Scientist: A lone phenylalanine sits among aliphatic and acidic residues in one surface patch of our target, a carrier domain-containing protein from Bacteroidota.

The target sequence, possibly a single domain, is: MTMKNQAIAIKRPLQDQIVNTISWTLNIAPQRLLPYTHFVDDLHLDDLDMMLLIAALENHLDVYLTPEQVASIETIADVTRCFSSN

The starting nanobody is: QVQLVESGGGLVQTGGSLRLSCAASGRTFSIKAMGWFRQAPGKEREFVSSIRLRSGRTFYANSVKGRFTISRDNAKNTVYLQMNSLKAEDTAVYYCAARESGGFFLDYEELFSYWGQGTQVTVSS

Predicted starting complex, target first:
């Protein structure tokens, strides 16, 4: 294992963490979680599903969103934007 | 920066029907969802129905499900509320509302930024 490979294994991009958390929490294949995928329109989530997902992400990332930020989330990319702006 | 104008209210007998309209104007490109709320005399305003403008997905209060239908015409920036099988308890001022967020909690009044002046619906026996 090279030093470069070791450094890569230690670090994990925020987007990968978010996609993995969404995939695990909602039991959705990662291949369906593209940046433009809509939670309501494409994945058919309801308010409860979304609250569970946001709580899981907040706990995992130790970042907490405002109600306005949560209401603005429509796509996978929106989640990354909201959690990266803190 | 968005104006909402309701129409279609009036007096109708129990069991009758009315169709409300709400036309949006101004910076309508920013609006992601629209809905209807109502307020009876002496009561707090309550959610009736909402629609996501992009997908057309709808949400209804339990008290109106099966009797009311919300729909949209994106070309006219207008939403409609078809009210069938009207009851005395449906008597209220009906408000159109719009929001710039297209995400969750489409029944949360506080997330709607733009409001119409309201139209009176009166259901008599």
């Amino acid at each position: 294992m090279t030093m470069k490979n070791q450094a890569i294994a230690i670090k994990r991009p925020l987007q990968d963490q978010i996609v993995n958390t969404i995939s695990w929490t909602l039991n959705i294949a990662p291949q369906r979680l593209l940046p433009y995928t809509h939670f309501v329109d494409d994945l058919h989530l309801d308010d409860l599903d979304m609250m569970l997902l946001i709580a899981a992400l907040e706990n995992h990332l130790d970042v907490y969103l405002t109600p306005e930020q949560v209401a603005s989330i429509e796509t996978i990319a929106d989640v990354t934007r909201c959690f990266s702006s803190n | 920066q968005v104006q909402l104008v309701e129409s279609g209210g009036g007096l109708v007998q129990t069991g009758g029907s009315l169709r409300l309209s709400c036309a949006a104007s101004g910076r309508t490109f920013s609006i992601k969802a629209m809905g209807w709320f109502r307020q009876a005399p002496g009561k707090e305003r309550e959610f009736v129905s909402s629609i996501r403008l992009r997908s057309g997905r709808t949400f209804y209060a339990n008290s109106v499900k099966g009797r009311f239908t919300i729909s949209r015409d994106n070309a006219k920036n207008t939403v409609y509320l078809q009210m069938n099988s009207l009851k005395a308890e449906d008597t209220a001022v009906y408000y159109c509302a719009a929001r710039e967020s297209g995400g969750f909690f489409l029944d949360y009044e506080e997330l709607f930024s733009y409001w119409g002046q309201g139209t009176q619906v009166t259901v008599s026996s």

Colleague: Every structure and binding outcome here is a computed prediction, not a measurement. Numbering runs sequentially along each chain, and each variant is compared with the parent, the best design so far.

Scientist: Is G103I, in the binder's CDR3, affinity-enhancing, affinity-reducing or neutral?

Colleague: Affinity-reducing, in the prediction. Neither the starting design nor the variant has a reliable placement on the target, so contacts cannot explain it. Gly103 stays.

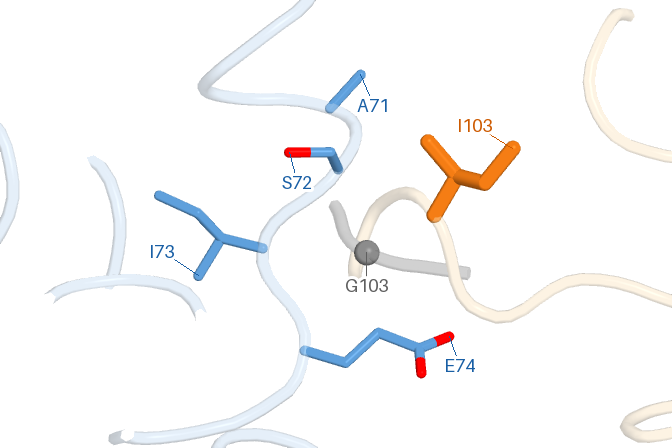
G103I beside target Ala71, Ser72, Ile73 and Glu74, with the old side chain gray, the new one orange and target residues blue. Here and below, any dashes link polar atoms that lie close in one sampled model; the text counts only contacts that most of the models share.

Scientist: Does D107G, also in CDR3, leave binding increased, decreased or unchanged?

Colleague: Predicted binding is increased, and this becomes the parent. The nanobody now takes a defined position, although its Gly107 makes no lasting target contact. Removing a carboxylate may ease repulsion from this acidic site, or glycine may let the loop bend more suitably.

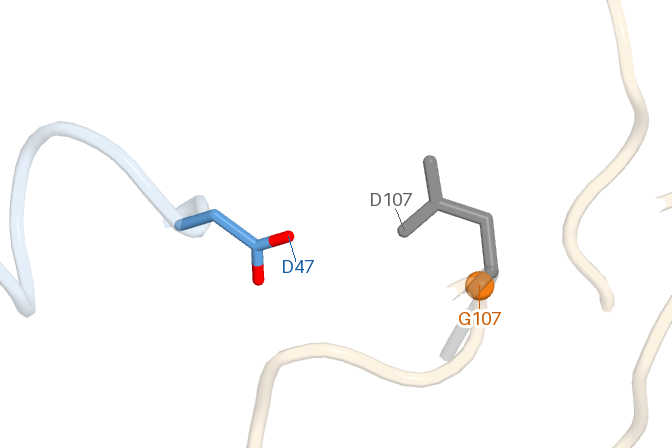
D107G, shown with target Asp47.

Scientist: Summarise what G102A and G103W together do to binding.

Colleague: Greatly reduced binding is predicted. In the parent, Gly102 grazes target Ala71 and Glu74, while Gly103 forms a backbone-to-backbone hydrogen bond with Ala71. The variant has no dependable placement. Side chains may crowd this close approach, but neither change can be blamed alone.

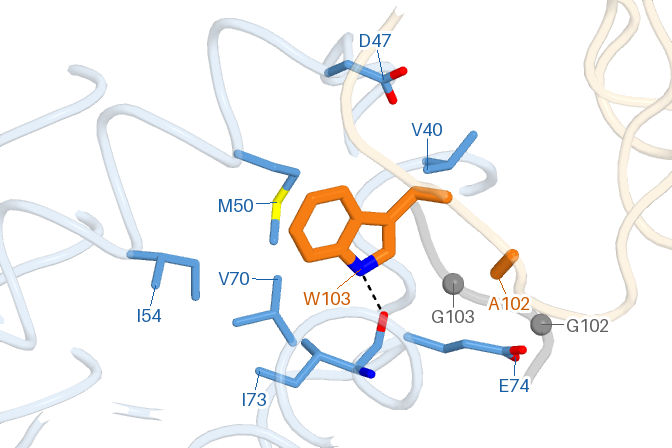
G102A and G103W, with target residues including Met50, Val70, Ile73 and Glu74.

Scientist: Judge F104Y in CDR3: does binding drop?

Colleague: Yes, predicted binding drops. The binder's Phe104 rests against target Phe39, Val40, Leu45, Asp46, Asp47 and Met50, a hydrophobic patch with an acidic edge. With tyrosine, the docking becomes uncertain. Perhaps this parent cannot position the added hydroxyl to repay the cost of burying it.

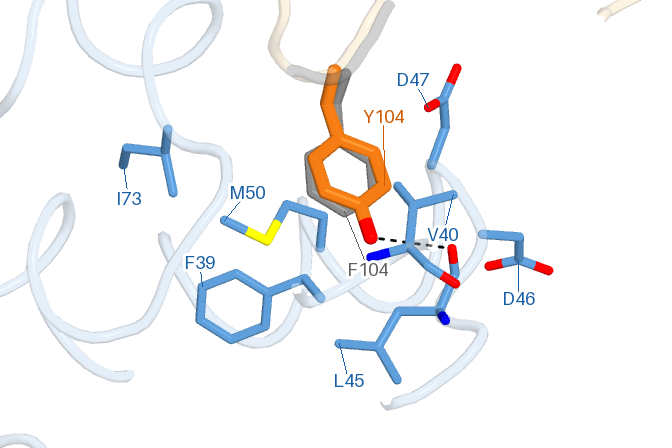
F104Y among target Phe39, Val40, Leu45, Asp46, Asp47, Met50 and Ile73.

Scientist: True or false: the CDR3 variant S101T and the parent bind about equally.

Colleague: True, about equally, as modelled. The binder's Ser101 lies against target Ala71, and threonine, with its extra methyl, also reaches Ser72. That brings no clear benefit, so serine stays.

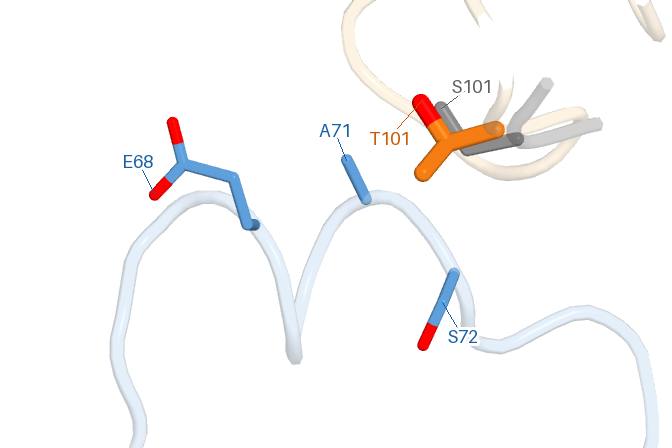
S101T near target Glu68, Ala71 and Ser72.

Scientist: Is L111I, further along CDR3, bad news for binding?

Colleague: Yes, the prediction is bad news. The binder's Leu111 leans on target Ala71, whereas the isoleucine variant has no settled position. The two are similarly hydrophobic, so branching nearer the backbone may spoil the fit.

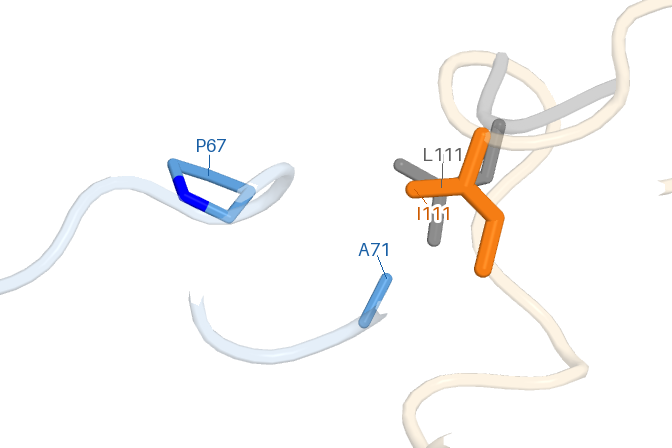
L111I beside target Pro67 and Ala71.

Scientist: Categorise G103P by its effect on affinity.

Colleague: Strongly affinity-reducing, as computed. The parent's Gly103 hydrogen bonds to the backbone of target Ala71, and no convincing complex emerges with proline. Proline lacks an amide hydrogen and restricts the backbone, and either could disrupt that pairing. Together with the isoleucine result, this suggests a need for glycine's smallness or flexibility.

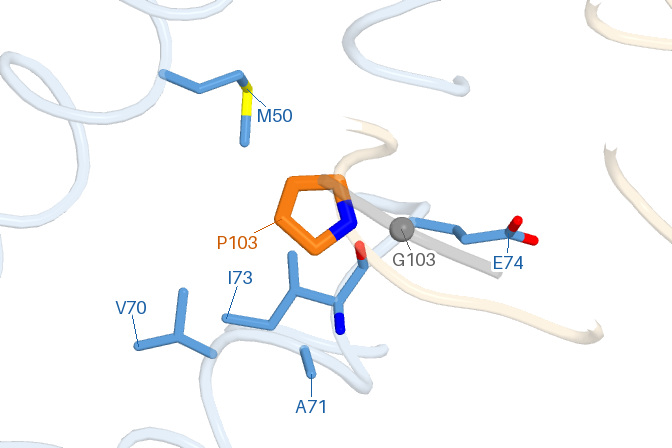
G103P with target Met50, Val70, Ala71, Ile73 and Glu74.

Scientist: Classify binding after G102V: increased, decreased or unchanged?

Colleague: Sharply decreased, in the prediction. The binder's Gly102 only brushes target Ala71 and Glu74, yet valine leaves the docking unresolved. This glycine probably matters more for loop shape or clearance than for contact.

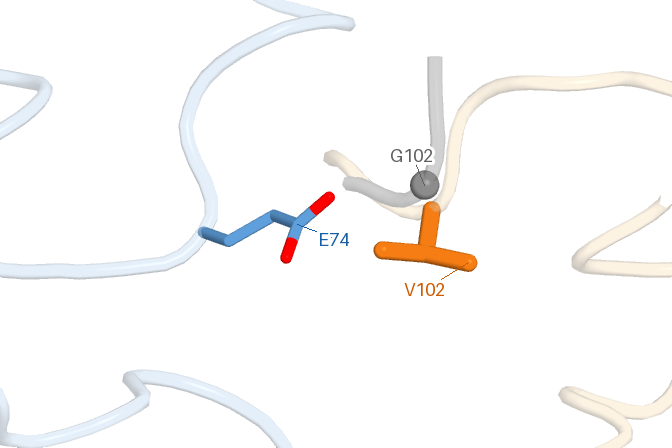
G102V beside target Glu74.

Scientist: What is the binding consequence of F105W in CDR3?

Colleague: Reduced binding is expected. The binder's Phe105 sits against target Asp47, Met51 and Val70, and its backbone hydrogen bonds to Asp47. The tryptophan variant cannot be placed reliably, perhaps because its double ring is too large for that surface.

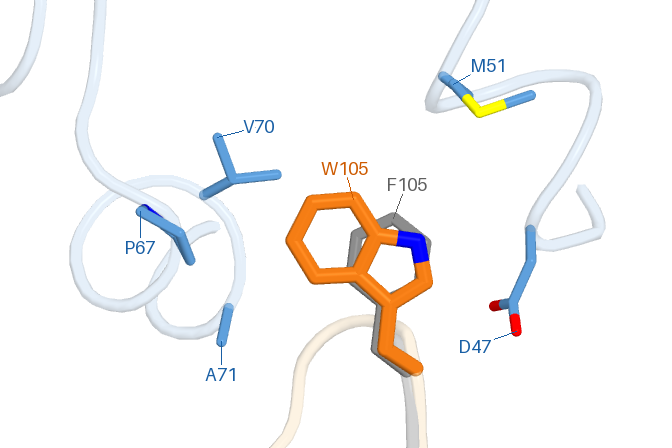
F105W with target Asp47, Met51, Pro67, Val70 and Ala71.

Scientist: Now judge F105W combined with F112E, also in CDR3. Does binding drop?

Colleague: Yes, modelled binding drops steeply. There is again no trustworthy placement to preserve the Phe105 contacts. Since F105W alone costs less, F112E appears to add harm, although the binder's Phe112 has no persistent target contact. It may support the loop, or the new negative charge may be unwelcome.

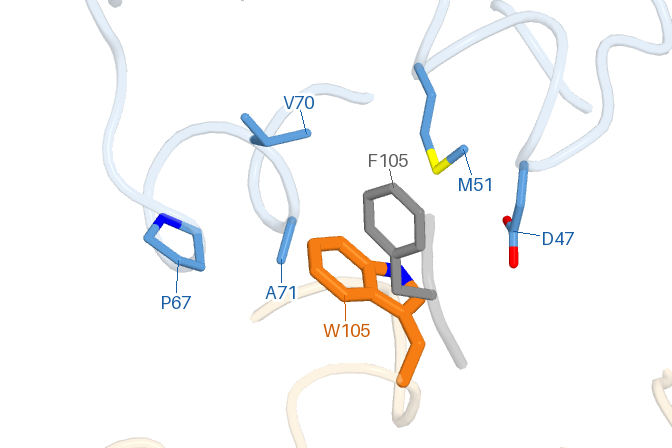
F105W, with the variant laid onto the parent's pose, near target Asp47, Met51 and Val70.

Scientist: Suppose I claim that G102E binds about as well as the parent.

Colleague: False; it is predicted to bind worse. The light contacts of Gly102 with target Ala71 and Glu74 give way to an uncertain complex. Glutamate could repel Glu74, but uncharged valine does even worse, so losing glycine is the likelier shared problem.

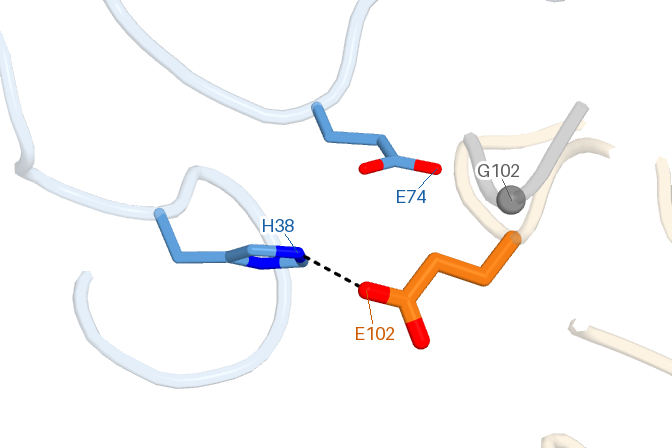
G102E with target His38 and Glu74.

Scientist: Does L111F spell bad news for binding?

Colleague: No, it's good news for predicted binding, and it is carried forward. Leucine touches target Ala71, while phenylalanine also covers Pro67, plausibly because a flat aromatic face suits proline's ring. Elsewhere, the binder's Arg54 and Arg57 gain hydrogen bonds to target His38 and His44, respectively. Its Phe104 gains a backbone-to-backbone bond with Ala71 and loses contact with Asp47, so the benefit may not be purely local.

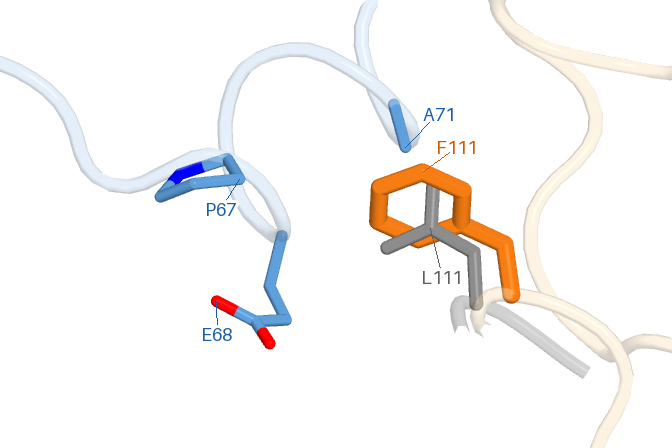
L111F beside target Pro67, Glu68 and Ala71.

Scientist: Which category fits R57S in CDR2: affinity-enhancing, reducing or neutral?

Colleague: Affinity-enhancing, by prediction, making it the new parent. The binder's Arg57 lies against target Val40 and hydrogen bonds to His44, while serine merely skims Asp41. The binder's Gly102 gains a backbone hydrogen bond to target Glu74, but the bonds from Arg54 to His38 and from Gly103 to Ala71 disappear. These contacts do not readily explain the gain.

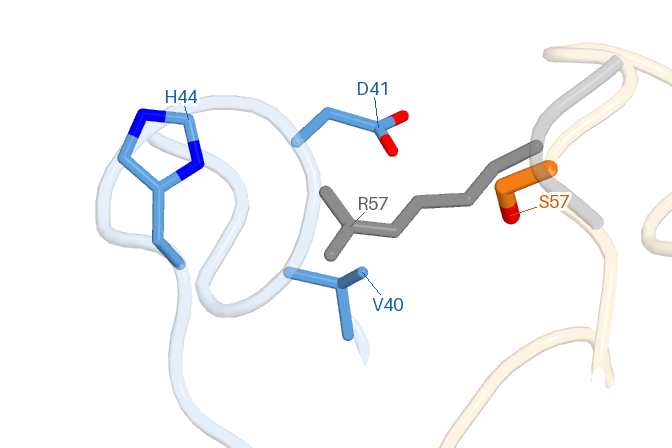
R57S near target Val40, Asp41 and His44.

Scientist: With F111Y, is binding increased, decreased or unchanged?

Colleague: Computed binding is greatly decreased. In this parent, Phe111 contacts target Pro67, Glu68 and Ala71, and tyrosine keeps only Pro67 and Ala71. That seems a small difference for so large a loss. The hydroxyl may be stripped of water without finding a partner.

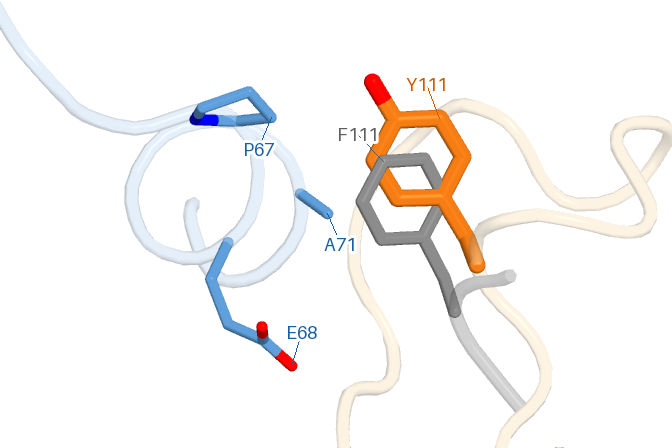
F111Y with target Pro67, Glu68 and Ala71.

Scientist: Sum up the effect of S57Q in CDR2 together with R99N in CDR3.

Colleague: Much reduced binding is predicted. The binder's Ser57 scarcely meets target Asp41, while its Arg99 hydrogen bonds to the backbone of target Ala71. The variant has no credible docking. Asparagine may be too short to make that bond, but glutamine's part cannot be separated out.

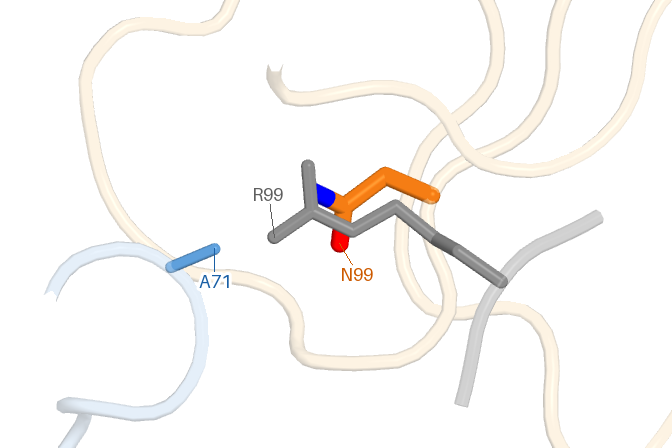
R99N beside target Ala71.

Scientist: Judge S101T and F104Y together: does binding drop?

Colleague: No, predicted binding climbs, and both changes are kept. The binder's Thr101 touches target Ser72, as serine does. Tyr104 keeps the phenylalanine's contacts, adds target Asp47, and hydrogen bonds to the backbone of Leu45. The binder's Arg54 and Gly103 regain their bonds to His38 and Ala71, while Gly102 loses its bond to Glu74.

On the earlier parent, S101T alone is neutral and F104Y alone is unfavorable. The hydroxyl may now be able to reach a partner, whether because of Thr101 or the intervening L111F and R57S.

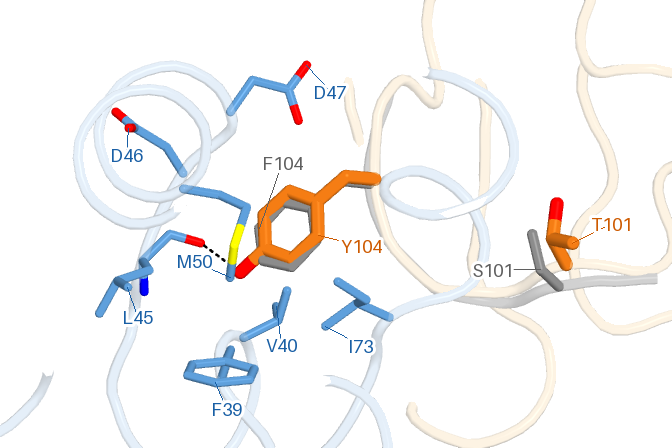
F104Y and S101T, with target residues including Phe39, Val40, Leu45, Asp47 and Met50.

Scientist: True or false: F111G and the parent bind about equally.

Colleague: False; the variant is predicted to bind far worse. Glycine removes the ring covering target Pro67, Glu68 and Ala71, and no reliable placement remains. That ring probably anchors this part of CDR3, so Phe111 stays.

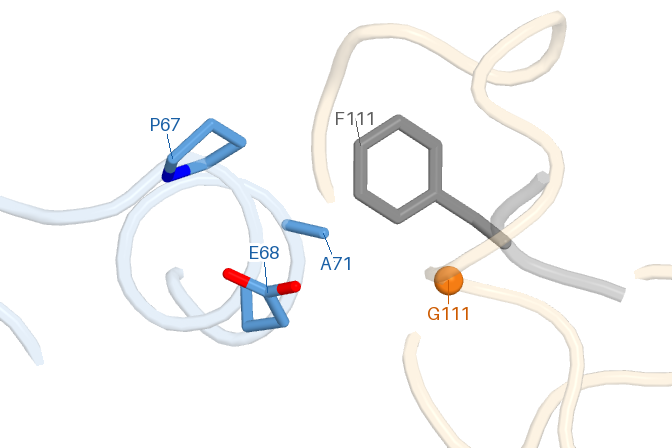
F111G near target Pro67, Glu68 and Ala71.

Scientist: Which design is best overall?

Colleague: The one carrying R57S, S101T, F104Y, D107G and L111F. It is predicted to bind far better than the start, with a confidently modelled interface.

Its sequence is: QVQLVESGGGLVQTGGSLRLSCAASGRTFSIKAMGWFRQAPGKEREFVSSIRLRSGSTFYANSVKGRFTISRDNAKNTVYLQMNSLKAEDTAVYYCAARETGGYFLGYEEFFSYWGQGTQVTVSS

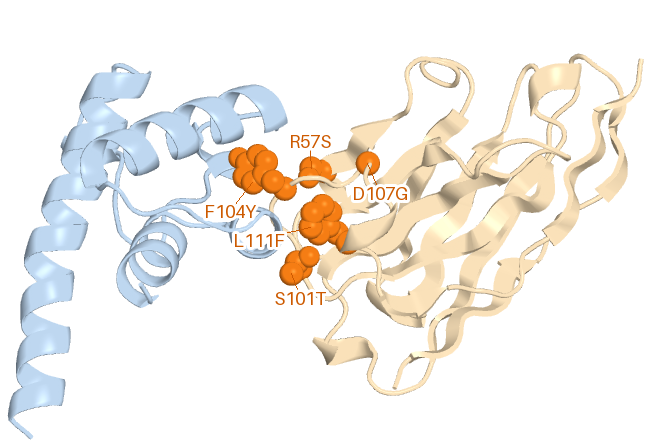
The whole final complex, with the target pale blue, the binder pale orange and side chains that differ from the start as orange spheres.

Scientist: What does this target want from a binder?

Colleague: The predictions favor an aromatic CDR3. Tyr104 covers the patch around target Phe39, Val40 and Met50, apparently suiting it when it can also bond to Leu45. Phe105 meets target Met51, Val70 and Ala71, with a backbone bond to Asp47, and Phe111 covers Pro67, Glu68 and Ala71.

Target Ala71 is the hub, its backbone hydrogen bonded by the binder's Arg99, Gly103 and Tyr104. Basic and polar side chains complement the acids: the binder's Lys32 forms a salt bridge with target Glu74, its Arg54 forms one with Asp41, and its Ser55 hydrogen bonds to Asp41.

The predictions also favor glycine at binder positions 102, 103 and 107, and serine over arginine at 57. They argue against tryptophan at 105, acidic residues at the CDR3 positions tried, and either removing the ring at 111 or adding a hydroxyl to it.